Designing a nanobody against a DUF469 domain-containing protein

A largely polar surface poses a chemical problem: its side chains are already well served by water, and a binder has to repay the cost of covering them. This site on a DUF469 domain-containing protein from Cytophagales presented mostly helical residues, mixing charges and amides with a leucine, along with a nearby isoleucine and phenylalanine. All structures and binding effects described here were inferred by computation, and none was measured.

Target sequence: MKDDKEILFRIEFTRKLTEAEQDVAIDSFIDLLETNGLLWGGGGGLTYIMGGLSHKNDDFFNETKVKNLLLRWVNQTPLAASIDFNIDFSD

Starting nanobody: QVQLQESGGGLVQPGGSLRLSCAASGSTSSIDEIGWYRQAPGKQRELVAAIDTGGSTDYADSVKGRFTISRDNAKNTVYLQMNSLKPEDTAVYYCTAQSVSQSRAYWGQGTQVTVSS

The predicted pose of the binder on its target:
């Protein structure tokens, strides 16, 4: 399959969230993705979210613009502490 | 090592205009986007407008058609022209510079905009 256009990311929360706080944060994150046509493959827990983002239409995918959108989300989300784009899922 | 100097805030009546300026200095070559966030008392920070190195702009829905972000690349300065101001625009406005390679944002000190009759 194909498409090589994907952003890998890991976002850390400021602390371990309650499930209610996680639900709010995840809903906000998904809203950002839907508004921008992004697809998420990944998961998270009460201290982080991570995964890969791709776009429904590959011709409109721009890595820098997507990373800037994630930085904006972290900057606007009080429970989010940091984001890392240089992650290695192999352990 | 990026410094942001804001100017242009103030008190203005509803329907009035202000122009904010943000001058960037220091190690600016890694900056991908400069923009404006605002925060009103008791509210979360929100993006107002942003402009990237290619000149592409983005605006919050609440300011579209009233605010215009622009960039003077020769001066490393970004402007926010704010027209048709409403009391709801009252907030501290922060200039920000984002660097994808550094996975961070740099922030100015903020400038107060107050829209009140």
């Amino acid at each position: 399959m194909k498409d090589d256009k994907e952003i890998l990311f890991r976002i850390e929360f400021t602390r371990k969230l309650t499930e209610a706080e996680q639900d709010v944060a995840i809903d906000s994150f998904i809203d950002l993705l839907e508004t921008n046509g992004l697809l998420w493959g990944g998961g998270g827990g009460l201290t982080y979210i991570m995964g890969g983002l791709s776009h429904k239409n590959d011709d409109f995918f721009n890595e820098t613009k997507v990373k800037n959108l994630l930085l904006r989300w972290v900057n606007q989300t009080p429970l989010a502490a940091s984001i890392d784009f240089n992650i290695d899922f192999s352990d | 090592q990026v410094q942001l100097q804001e100017s242009g805030g103030g008190l203005v009546q509803p329907g009035g205009s202000l122009r904010l300026s943000c001058a960037a200095s220091g190690s600016t070559s890694s900056i991908d986007e400069i923009g404006w966030y605002r925060q009103a008392p008791g509210k979360q920070r929100e993006l107002v407008a942003a402009i990237d190195t290619g000149g592409s702009t983005d605006y919050a829905d609440s300011v579209k058609g009233r605010f215009t972000i622009s960039r003077d690349n020769a001066k490393n300065t970004v402007y926010l022209q704010m027209n048709s101001l409403k009391p709801e625009d009252t907030a501290v406005y922060y200039c920000t510079a984002q660097s994808v390679s550094q996975s961070r944002a740099y922030w100015g000190q903020g400038t107060q905009v107050t829209v009140s009759s």

Numbering runs sequentially along each chain, without an antibody scheme, and residues belong to the nanobody unless assigned to the target. Each variant was compared with its parent, the best design up to that point.

Variant 1. A105E, in CDR3, weakened the modelled interaction and was dropped. Ala105 had only grazed target Asn75, and the glutamate variant could not be placed reliably. A long, charged side chain may have been hard to accommodate there.

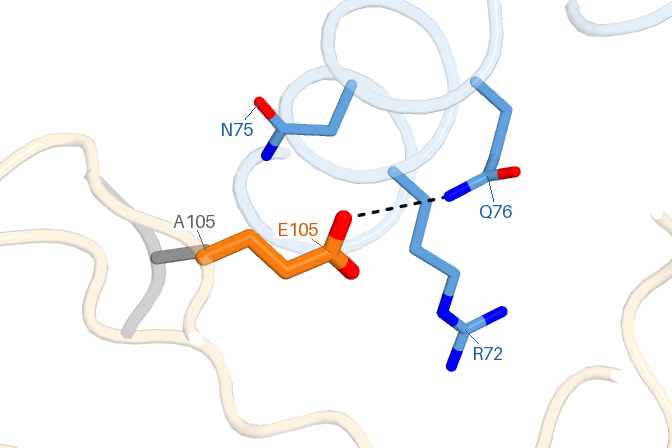
A105E is shown with the old side chain in gray, the new one in orange, and target Arg72, Asn75 and Gln76 in blue. Dashes in these pictures mark polar contacts in a single prediction; the text goes by what most predictions agree on, which may be fewer bonds.

Variant 2. T96V, in CDR3, scored far above the parent and replaced it. Thr96 had no stable contact, while Val96 brushed target Asn75, which hardly explained so large a gain. Valine has threonine's shape with a methyl in place of the hydroxyl, so it may have been less costly to bury.

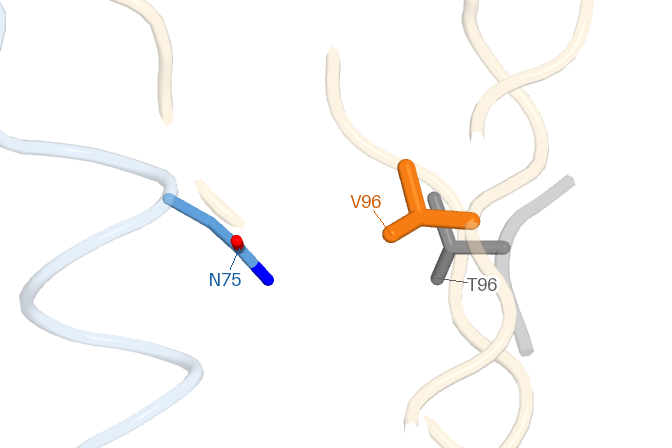
T96V is shown beside target Asn75.

Variant 3. V100Y, in CDR3, was predicted to be very harmful and was discarded. Val100 had rested against target Lys67, whereas tyrosine left the binding arrangement uncertain, perhaps because its ring needed too much room.

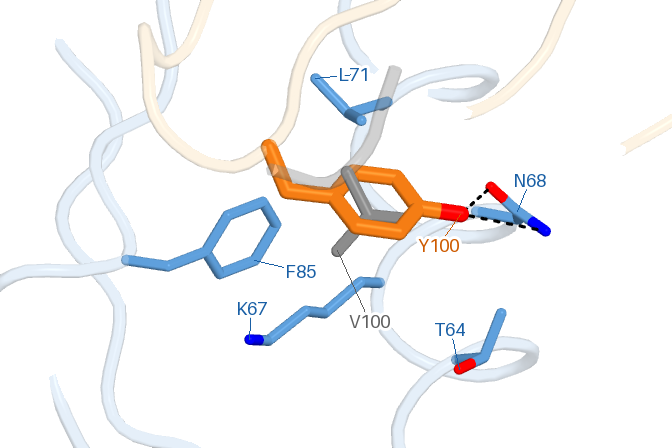
V100Y appears with target Thr64, Lys67, Asn68, Leu71 and Phe85.

Variant 4. V96T and S103I, both in CDR3, scored far below the parent. Thr96 no longer reached target Asn75, and framework Tyr37 lost its hydrogen bond and packing with that residue. Ser103 had lain against target Phe85, but Ile103 only skimmed target Leu71, Ile83 and Phe85. Reversing the earlier gain probably mattered, leaving isoleucine's share unclear.

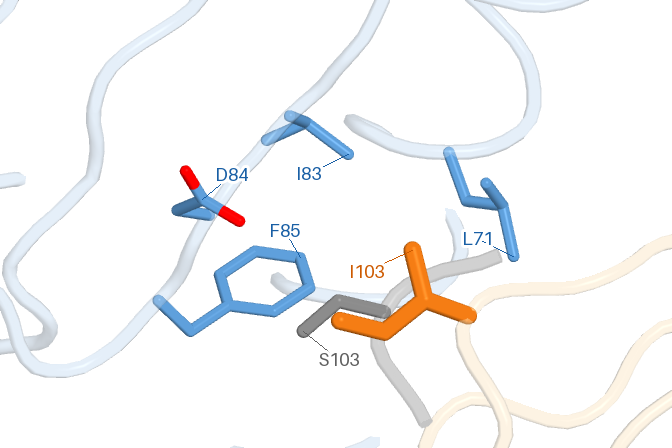
S103I is drawn with target Leu71, Ile83, Asp84 and Phe85.

Variant 5. T28I and D32Y in CDR1, with S103A in CDR3, strengthened the modelled interaction and were all carried forward. Tyr32 kept the aspartate's contact with target Thr64 and added target Asn68, to which the nanobody's Glu33 now formed a hydrogen bond. Ala103 packed against target Ile83 as well as Phe85, while position 28 stayed out of contact. Broader packing plausibly helped, although no substitution was tested alone.

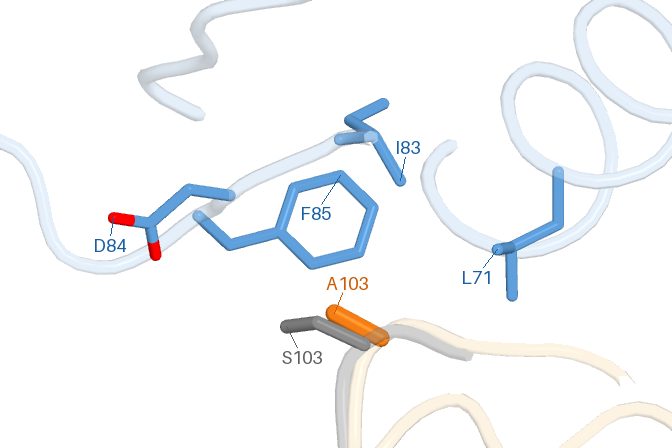
S103A is drawn with target Leu71, Ile83, Asp84 and Phe85.

Variant 6. With A50M in CDR2 and V96L in CDR3, the nanobody was much less likely to bind, by the model, so the parent stayed. Ala50 and Val96 had lightly touched target Arg72 and Asn75, respectively. No dependable complex emerged with the larger pair, suggesting that light contact need not mean spare room.

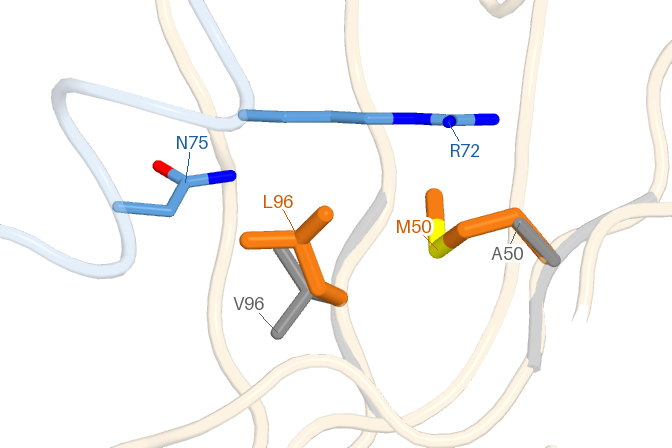
A50M and V96L appear with target Arg72 and Asn75.

Variant 7. D58H in CDR2, with S99H and A105D in CDR3, scored far below the parent. Asp58 had formed a salt bridge with target Arg72, while Ser99 and Ala105 had grazed target Leu71 and Asn75. The new contacts were uncertain, but removing a charge partner for the arginine was one plausible cost.

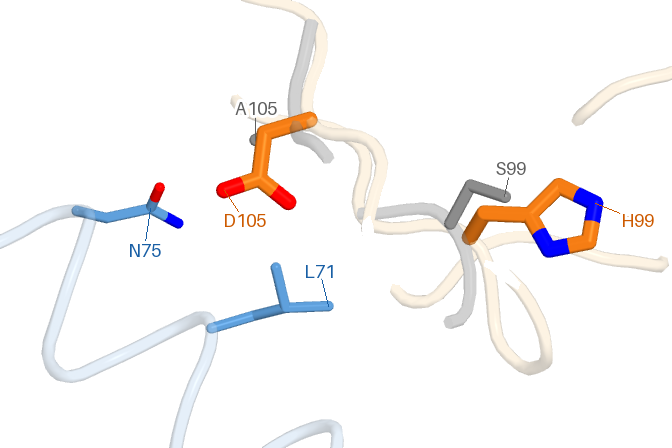
A105D and S99H are shown with target Leu71 and Asn75.

Variant 8. Y32D, V96T and Q102T made the modelled interaction much weaker and were not kept. Asp32 touched target Thr64 but no longer Asn68, and Thr96 lost its light contact with target Asn75. The hydrogen bonds from Glu33 and Tyr37 to those two asparagines also disappeared. Position 102 in CDR3 had no stable contact either way, making the two reversions the likelier causes.

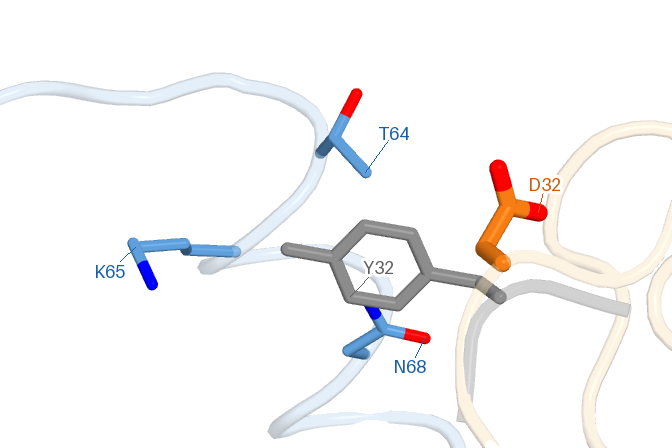
Y32D is shown near target Thr64, Lys65 and Asn68.

Variant 9. The CDR1 pair Y32P and E33R was predicted to be very harmful and was rejected. Tyr32 had covered target Thr64 and Asn68, while Glu33 had hydrogen-bonded to target Asn68 and paired with target Arg72. The variant had no trustworthy placement, possibly because proline constrained the loop or because one arginine now faced another.

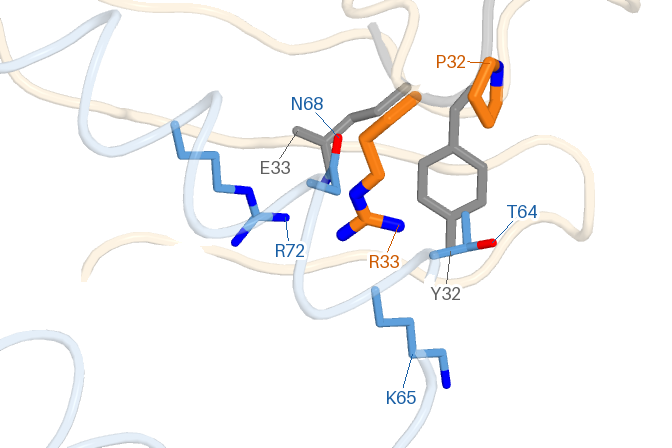
E33R and Y32P appear with target Thr64, Lys65, Asn68 and Arg72.

Variant 10. V96H scored far below the parent. Where valine had merely brushed target Asn75, histidine packed against it and formed a hydrogen bond. However, Tyr37 lost its own bond to that residue, and framework Leu47 lost a backbone hydrogen bond with target Gln76. The new contact seemed to come at the expense of more valuable ones.

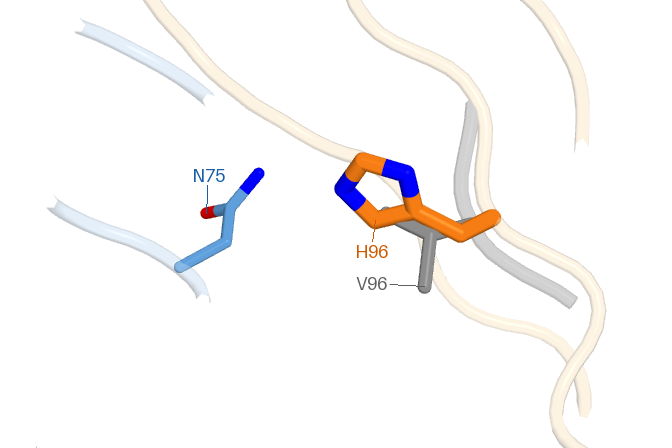
V96H is shown beside target Asn75.

Variant 11. Y32R and E33Y in CDR1, with R104K in CDR3, greatly weakened the modelled interaction and were dropped. They removed the ring lying on target Thr64 and Asn68, the carboxylate paired with target Arg72, and an arginine that had skimmed target Leu71. No reliable arrangement replaced these contacts, and the more positive CDR1 may have suited this basic surface poorly.

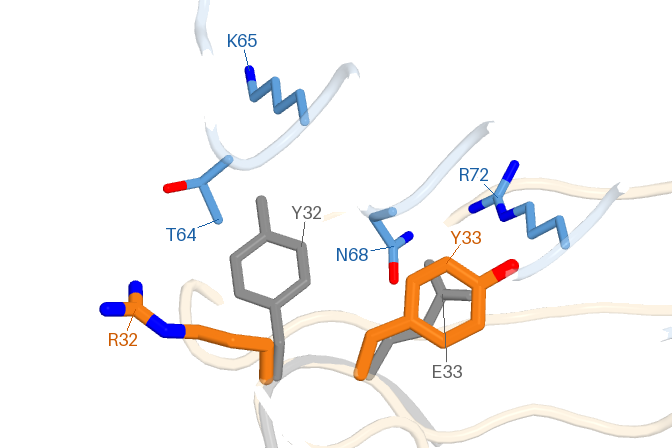
Y32R and E33Y are drawn with target Thr64, Lys65, Asn68 and Arg72.

Variant 12. I34V, in CDR1, was predicted to be harmless but offered no clear gain, so the parent was retained. Neither side chain made lasting contact with the target, consistent with the loss of one carbon mattering little.

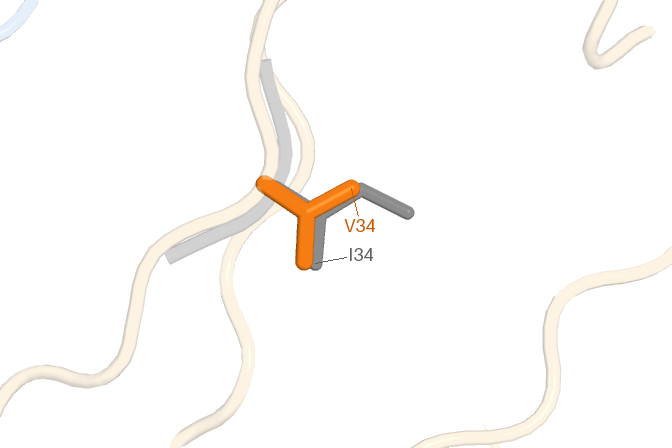
I34V is shown with no target residue near enough to draw.

Variant 13. V96E left the nanobody far less likely to bind, by the model, and valine stayed. Its slight contact with target Asn75 gave way to an unresolved complex. If this position was sheltered from water, a carboxylate would have been expensive to bury.

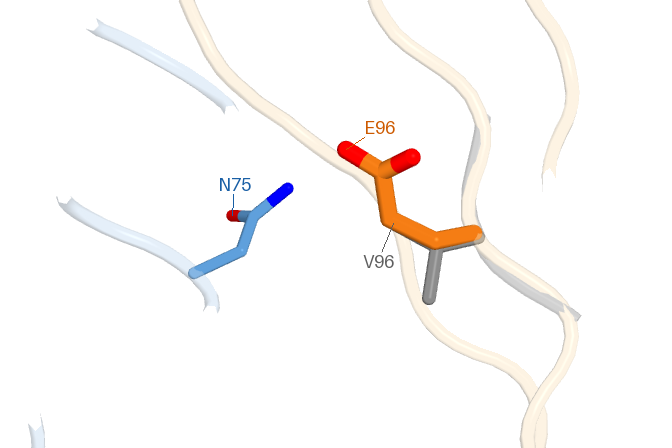
V96E is shown beside target Asn75.

Variant 14. Together, E33R, S99D and A103D scored far below the parent. Glu33 had engaged target Asn68 and Arg72, Ser99 had grazed target Leu71, and Ala103 had sat against target Ile83 and Phe85. The variant could not be positioned with confidence. Either the charge reversal or the acids beside hydrophobic residues could have been responsible.

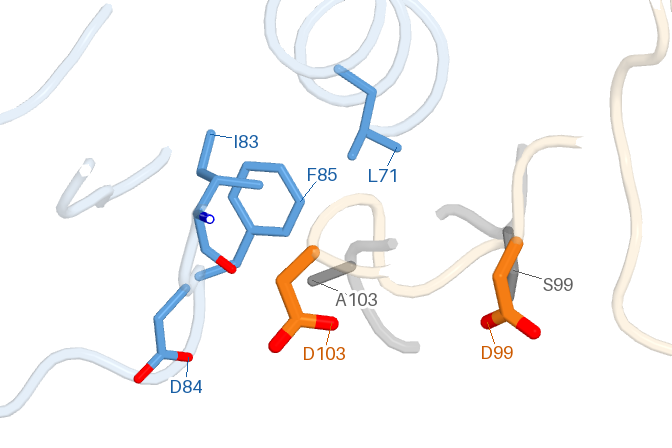
A103D and S99D appear with target Leu71, Ile83, Asp84 and Phe85.

Variant 15. S99T and V100D, in CDR3, were predicted to be very harmful and were discarded. Ser99 had just reached target Leu71, while Val100 had packed against target Thr64, Lys67 and Asn68. The new geometry was uncertain, but the nearby lysine apparently did not make aspartate an adequate replacement for valine. Thr99 may also have contributed.

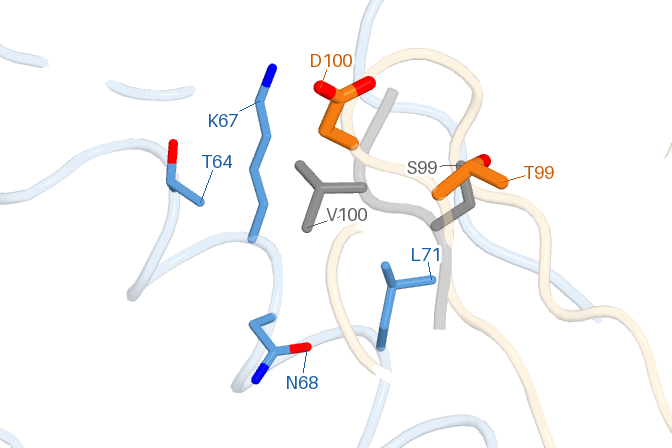
V100D and S99T are drawn with target Thr64, Lys67, Asn68 and Leu71.

Variant 16. Q98N and A103S, in CDR3, strengthened the modelled interaction, giving a new parent. The shorter Asn98 retained hydrogen bonds to target Asn68 and Asn75 and packing against target Leu71, but lacked glutamine's bond to the backbone of target Asn68. Ser103 kept target Phe85 and gave up target Ile83. These contacts did not explain the improvement.

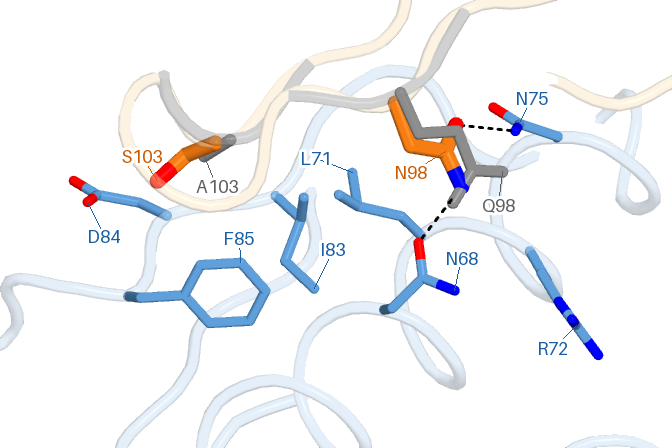
Q98N and A103S appear with target Asn68, Leu71, Asn75, Ile83 and Phe85.

Variant 17. A50Q and D58Q in CDR2, with V96S in CDR3, scored far below the parent. Light touches became packing between Gln50 and target Arg72 and a hydrogen bond between Ser96 and target Asn75. Yet Gln58 only grazed the arginine where Asp58 had formed a salt bridge, and Leu47 lost its packing there and its backbone bond with target Gln76. The added contacts apparently could not offset these losses.

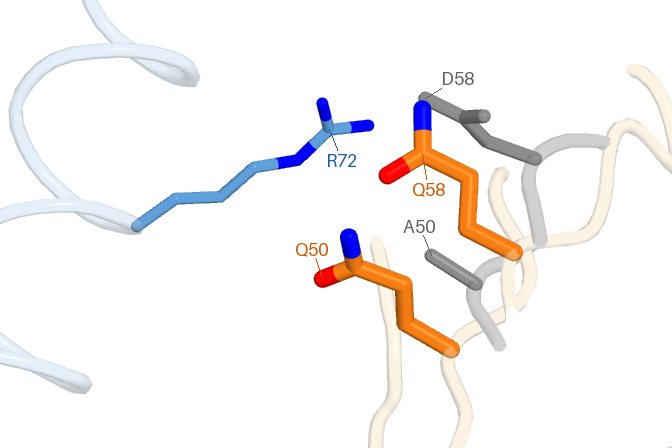
A50Q and D58Q are shown with target Arg72.

The best design was variant 16, which differed from the start by T28I, D32Y, T96V and Q98N. Its predicted interaction was far stronger than that of the starting nanobody, and its interface was modelled with confidence.

Final nanobody: QVQLQESGGGLVQPGGSLRLSCAASGSISSIYEIGWYRQAPGKQRELVAAIDTGGSTDYADSVKGRFTISRDNAKNTVYLQMNSLKPEDTAVYYCVANSVSQSRAYWGQGTQVTVSS

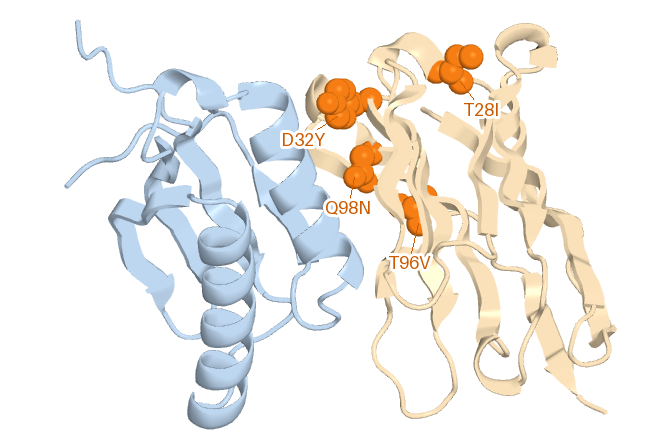
The final complex shows the target in pale blue, the nanobody in pale orange, and the side chains changed from the start as orange spheres.

The predictions favored acids at positions 33 and 58 to pair with target Arg72, and an amide at 98 to link target Asn68 and Asn75. They also favored designs with tyrosine at 32 and a compact valine at 100 against target Thr64 and Asn68, and with serine or alanine at 103 beside target Phe85. Framework Tyr37, Arg45, Leu47 and Trp107 completed the interface around target Asn75 and Gln76. Several of these preferences rested on combined substitutions, and the clearest isolated one was for small, nonpolar valine at 96. The changes to avoid, by the model, were polar or bulkier residues at 96, a large ring or an acid at 100, an acid at 105, and combinations that removed a salt bridge or traded framework hydrogen bonds for new contacts.